User: The target is Rho termination factor N-terminal domain-containing protein.

Target sequence: MKVKNITNGPKGVNSVDGPVEIGPGETVDVEMSEAEVASSKRMKWFEFSGSAASASDDDQPKTAAEVLEIAKDQNVQFMTFKAAASKLLGDKTPSKKDEIIAALEDLATKP

Starting antibody Fv, with heavy chain (HC) and light chain (LC) each numbered sequentially: VH: QVQLQQPGAELVKPGTSMKLSCKASGYTLDDYYIHWVKQRPGQGLEWIGMINAKNGNTKYNENFKSKATLTVDKSSSTAYMQFSSLTSEDSAVYYCVRRRAYYTYREYYVDYWGQGTTLTVSS VL: DIVLTQSPASLAVSLGQRATISCRASESLSFSIIIALHWYQQKPGQPPKLLIFRASNLASGIPVRFSGSGSRTDFTLTINPVEADDVATYYCHQYAELPYTFGSGTKLEIK

Expert: Every structure and binding effect discussed here is computed, and none is measured.

User: What do HC Y105P and LC I34F do together?

Expert: Predicted affinity rises sharply. The starting design has no reliable placement on the target, but this variant does. HC P105, in CDR-H3, rests against target G18 and P19, while LC F34, in CDR-L1, lies against target P19 and E21. A stiffer loop and a broad aromatic face may both suit this patch, though their effects cannot be separated. This becomes the running best.

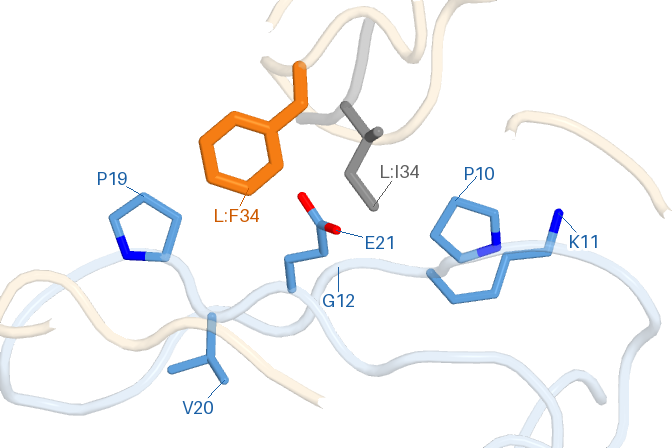
LC I34F near target P10, K11, G12, P19, V20 and E21, with the old side chain gray, the new one orange and target residues blue. Each close-up shows one of several predicted models, with close polar atoms joined by dashes; only those that persist from model to model count as bonds in the text.

User: What about HC P105F?

Expert: Computed binding goes down. Phenylalanine still touches target G18 and P19 and adds a backbone hydrogen bond to P19. However, HC Y103 loses target E21, HC T104 loses target V20, and HC Y33 stops bonding to the target P24 backbone. Proline probably holds the loop in a shape that serves its neighbors, so it stays.

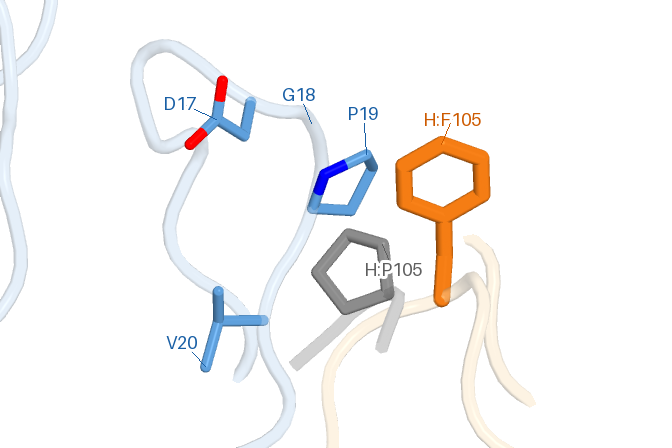
HC P105F beside target D17, G18, P19 and V20.

User: And HC P105E with LC Y95R?

Expert: The modelled interface deteriorates badly, and no dependable binding mode remains. The variant gives up the proline's fit against target G18 and P19. It also removes LC Y95, in CDR-L3, which touches target P10 and hydrogen bonds to target E21. Charges may be poor substitutes for these rings, but either mutation could be responsible.

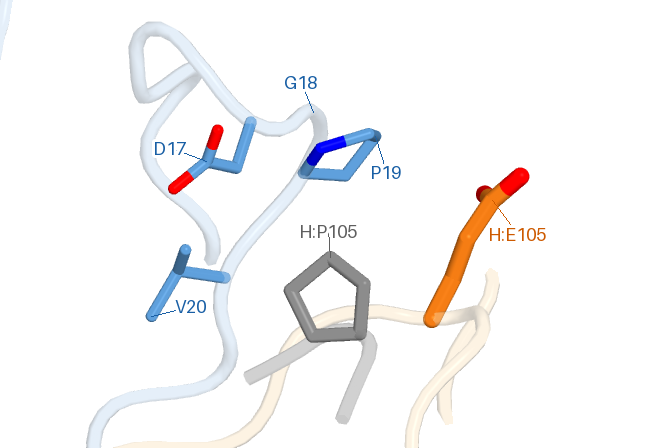
HC P105E with target D17, G18, P19 and V20.

User: How does LC F34R fare?

Expert: It is expected to hurt. Arginine forms a salt bridge with target E21 but loses the ring's contact with target P19. LC I33 also leaves P19, HC T104 leaves target V20, and the salt bridge from HC R106 to target D17 breaks. The new charge pair apparently cannot repay those losses.

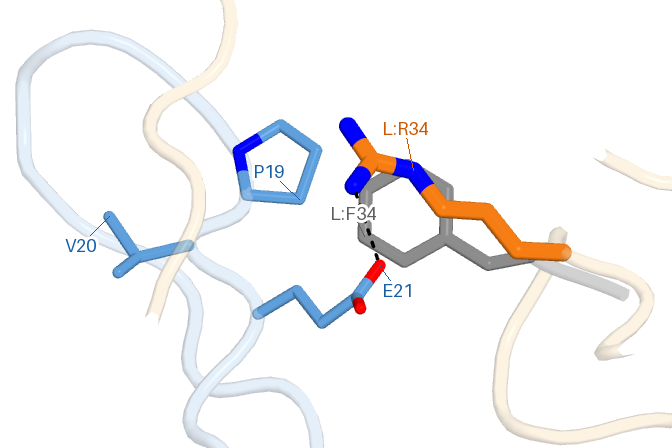
LC F34R next to target P19, V20 and E21.

User: What happens with HC Y33F plus LC F34T?

Expert: Predicted binding is greatly reduced, and the antibody no longer docks convincingly. HC Y33F, in CDR-H1, removes the hydroxyl that bonds to the target P24 backbone. LC F34T leaves a small polar side chain where a ring covered target P19 and E21. This variant alone cannot apportion the blame.

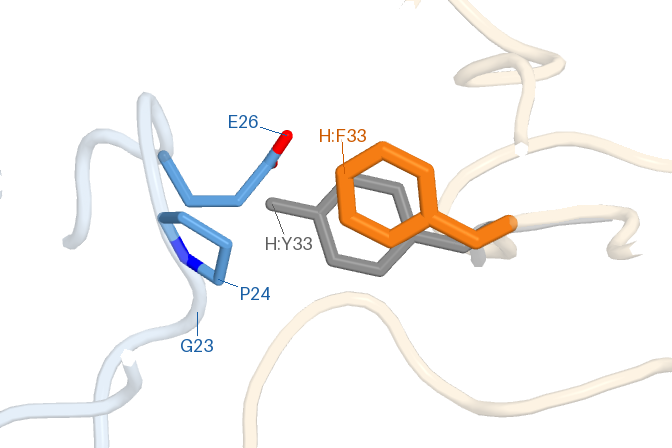
HC Y33F near target G23, P24 and E26.

User: What about HC A101F and HC Y102H?

Expert: Predicted affinity falls. HC F101 keeps alanine's backbone hydrogen bond to target G23 and its contact with target E26, and HC H102 still meets target V28. The losses come further along CDR-H3, where T104, P105 and R106 part from target V20, G18 and D17, respectively. The changed side chains may displace the rest of the loop.

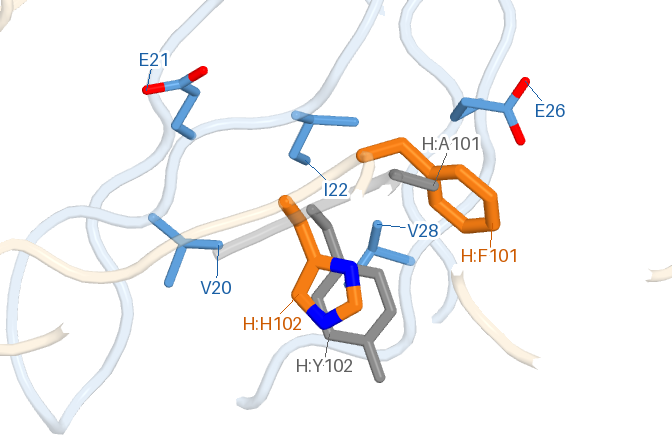
HC A101F and Y102H with target V20, E21, I22, E26 and V28, the old binder overlaid on the new pose.

User: And HC P105S with HC R106P?

Expert: Computed binding goes down. Neither new residue holds a stable contact, so the fit against target G18 and P19 and the salt bridge to target D17 disappear. As the antibody shifts, HC Y109 reaches target E21, but LC R54 loses its salt bridge there and LC L98 loses its backbone bond to target N8. A proline one position later does not seem to replace HC P105.

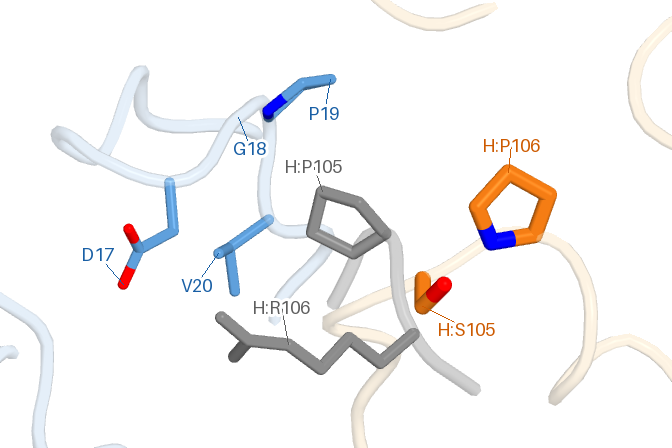
HC P105S and R106P beside target D17, G18, P19 and V20.

User: What comes of HC R106H and LC R54K?

Expert: The pair is expected to hurt. Histidine, shorter and mostly uncharged, only grazes target D17, where arginine made a salt bridge. LC K54, in CDR-L2, preserves the bridge to target E21. The antibody also moves, costing the HC T104 contact with target V20 and the LC Y95 hydrogen bond to E21. Neither mutation is isolated.

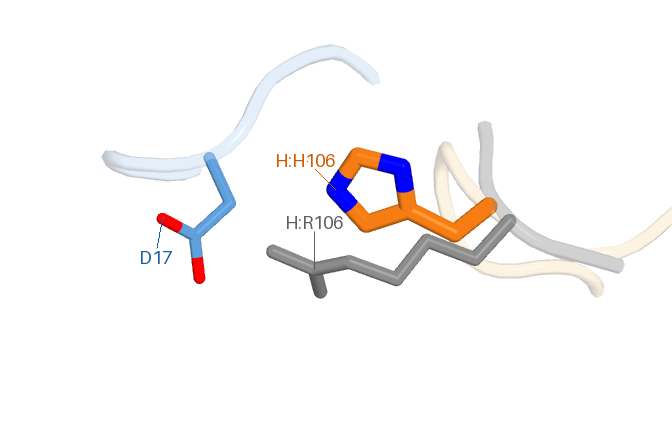
HC R106H and target D17, with the old binder overlaid on the new pose.

User: How about LC Y95L by itself?

Expert: Predicted binding is reduced. Leucine gives up the contact and hydrogen bond with target E21 and scarcely reaches target P10. In the shifted pose, HC N55 and N57 gain hydrogen bonds to target E26, but LC F31 leaves target P10, and CDR-H3 loses target V20 and D17. Tyrosine's long, flat side chain probably helps seat the antibody.

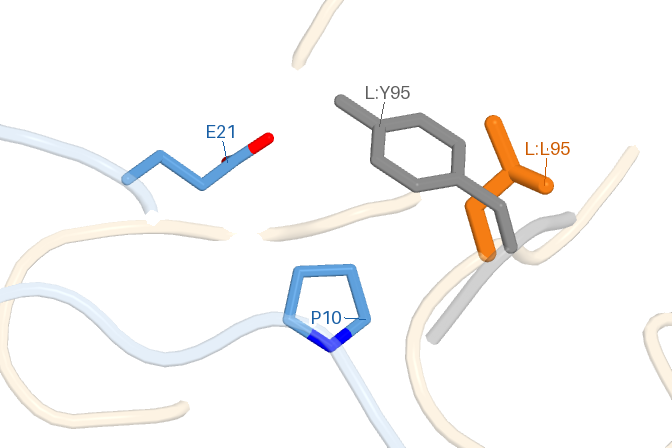
LC Y95L with target P10 and E21.

User: What do HC Y102I and HC P105Q do?

Expert: Predicted affinity falls, and the complex has no trustworthy arrangement. The tyrosine against target V28 and the proline against target G18 and P19 go together. Losing the proline may again loosen CDR-H3, though isoleucine could contribute. The running best still carries only HC Y105P and LC I34F.

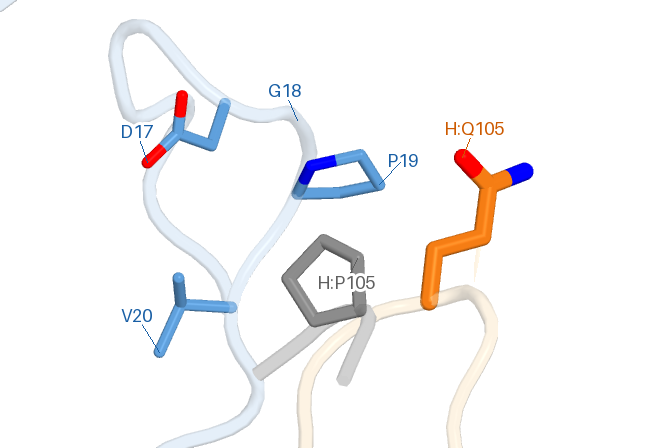
HC P105Q laid onto the earlier design's pose, near target D17, G18, P19 and V20.

User: And LC S32A with LC L98V?

Expert: Computed binding goes up, making this the running best. LC A32 settles against target G12, which serine only brushed. LC V98 keeps the backbone bond and contact with target N8 but lets go of target P24. The antibody repositions, bringing CDR-H2 into play: HC N52 touches target E26, HC N55 hydrogen bonds to it, and HC N57 bonds to the P24 backbone.

The HC R106 bridge to target D17 and the LC Y95 hydrogen bond to target E21 vanish, so neither appears essential. Small nonpolar side chains may allow closer seating, but the credit belongs to the pair.

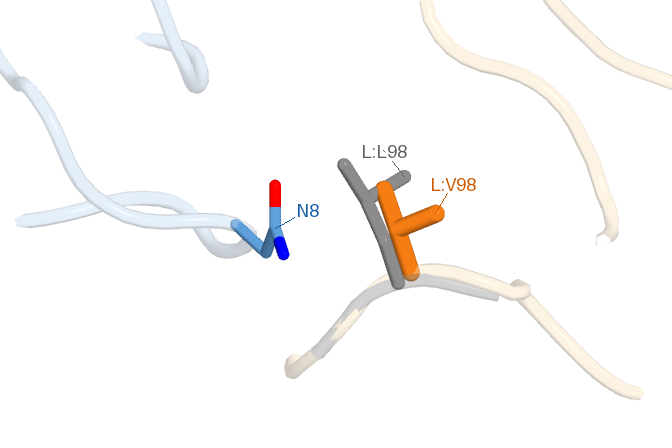
LC L98V at target N8, with the old binder overlaid on the new pose.

User: What does HC Y33F do alone on this background?

Expert: The modelled interface improves, and the mutation joins the running best. Phenylalanine stays against target E26 while giving up tyrosine's hydrogen bonds to E26 and the target P24 backbone. These contacts do not explain the gain. The result points toward LC F34T as the problem in the earlier pairing, although the background has since changed.

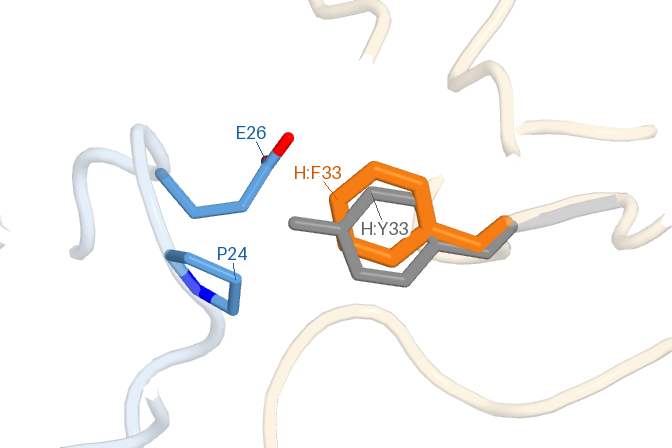
HC Y33F near target P24 and E26, with the old binder overlaid on the new pose.

User: What about LC I33F and LC A96G?

Expert: Predicted binding is essentially unchanged, so neither is kept. LC F33 extends beyond isoleucine's contact with target P19 to G12, V13 and N14, while LC G96, like alanine, only skims the target around P10. LC F34 gains target P10 and K11 as LC F31 loses them. LC Y95 regains its bond to target E21, but HC T104 leaves target V20. Gains and losses seem to cancel.

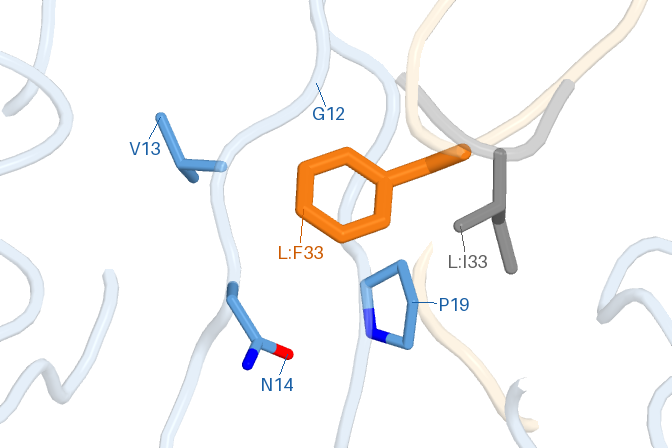
LC I33F with target G12, V13, N14 and P19, the old binder overlaid on the new pose.

User: And HC N57L with LC R54N?

Expert: Computed binding goes down steeply, leaving no credible docked structure. HC N57 touches target G25 and hydrogen bonds to target E26 and the P24 backbone, bonds that leucine's side chain cannot make. Neutral asparagine at LC 54 cannot keep the salt bridge to target E21. Either loss, or both, could explain the result.

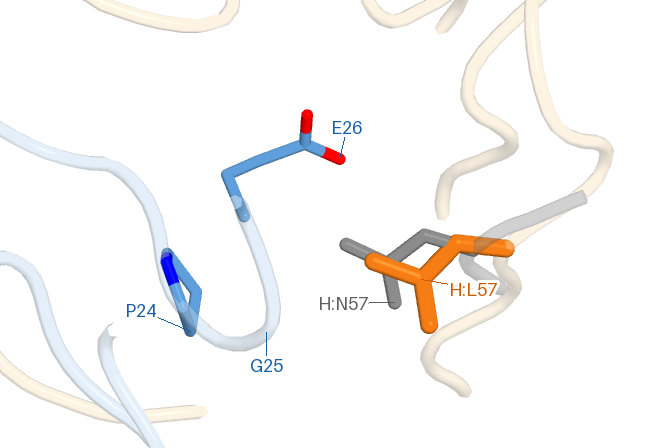
HC N57L laid onto the earlier design's pose, beside target P24, G25 and E26.

User: How do LC F31I and LC I33F fare?

Expert: Predicted affinity rises, and both are carried forward. LC I31 keeps the contacts with target P10, K11 and E21 and adds a backbone hydrogen bond to target G12. LC F33 again spans target G12, V13, N14 and P19. The pose adjusts so that LC A32 reaches target W45 and LC F34 gains target G12 and V20, while HC N52 stops pressing against target E26. Since LC I33F brought no net gain with LC A96G, the smaller residue at LC 31 may let CDR-L1 settle closer, but neither mutation is tested alone.

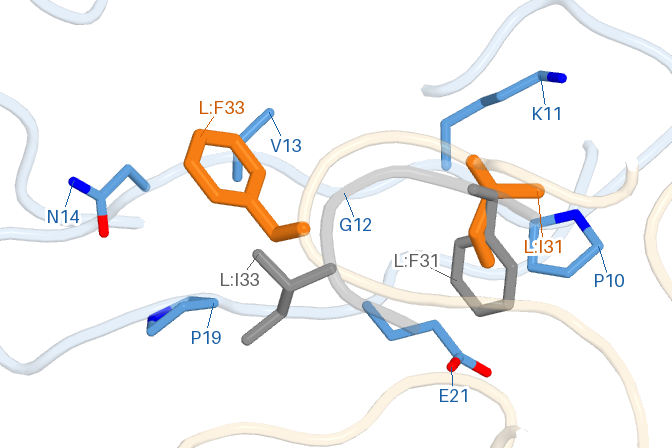
LC F31I and I33F with target P10, K11, G12, V13, N14, P19 and E21.

User: Which design is best overall, and what does this target want?

Expert: The best is that last variant, with far better predicted binding than the start. It carries HC Y33F and Y105P, and LC F31I, S32A, I33F, I34F and L98V.

Its sequence: VH: QVQLQQPGAELVKPGTSMKLSCKASGYTLDDYFIHWVKQRPGQGLEWIGMINAKNGNTKYNENFKSKATLTVDKSSSTAYMQFSSLTSEDSAVYYCVRRRAYYTPREYYVDYWGQGTTLTVSS VL: DIVLTQSPASLAVSLGQRATISCRASESLSIAFFIALHWYQQKPGQPPKLLIFRASNLASGIPVRFSGSGSRTDFTLTINPVEADDVATYYCHQYAEVPYTFGSGTKLEIK

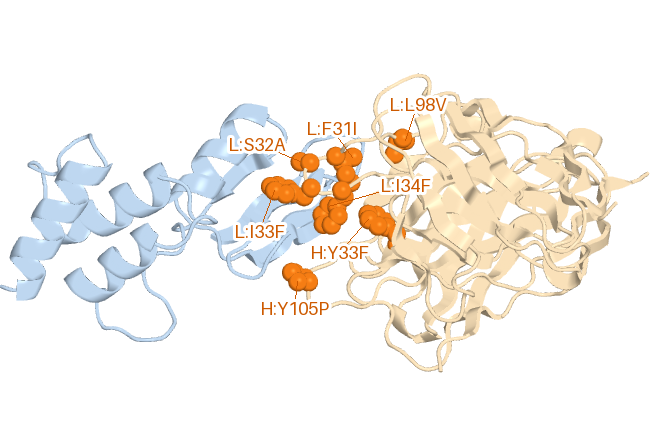
The whole final complex, with the target pale blue, the binder pale orange and side chains that differ from the start as orange spheres.

The predictions favor a nonpolar CDR-L1 over target P10 to N14 and P19 to E21, with isoleucine at LC 31, alanine at LC 32 and aromatic rings at LC 33 and 34. They favor proline at HC 105 against target G18 and P19, tyrosine at LC 95 against target P10, and phenylalanine at HC 33 against target E26.

Backbone hydrogen bonds join HC A101 to target G23, HC Y103 to target E21, LC I31 to target G12 and LC V98 to target N8. Polar partners meet the acidic side chains, with LC R54 bridging to target E21 and HC N52 bonding to target E26.

The predictions disfavor replacing HC P105, trading the LC F34 ring for a charge, swapping LC Y95 for leucine, or removing the polar groups of HC N57 and LC R54 together. An added salt bridge or hydrogen bond is not expected to help when it costs the fit of the surrounding loops.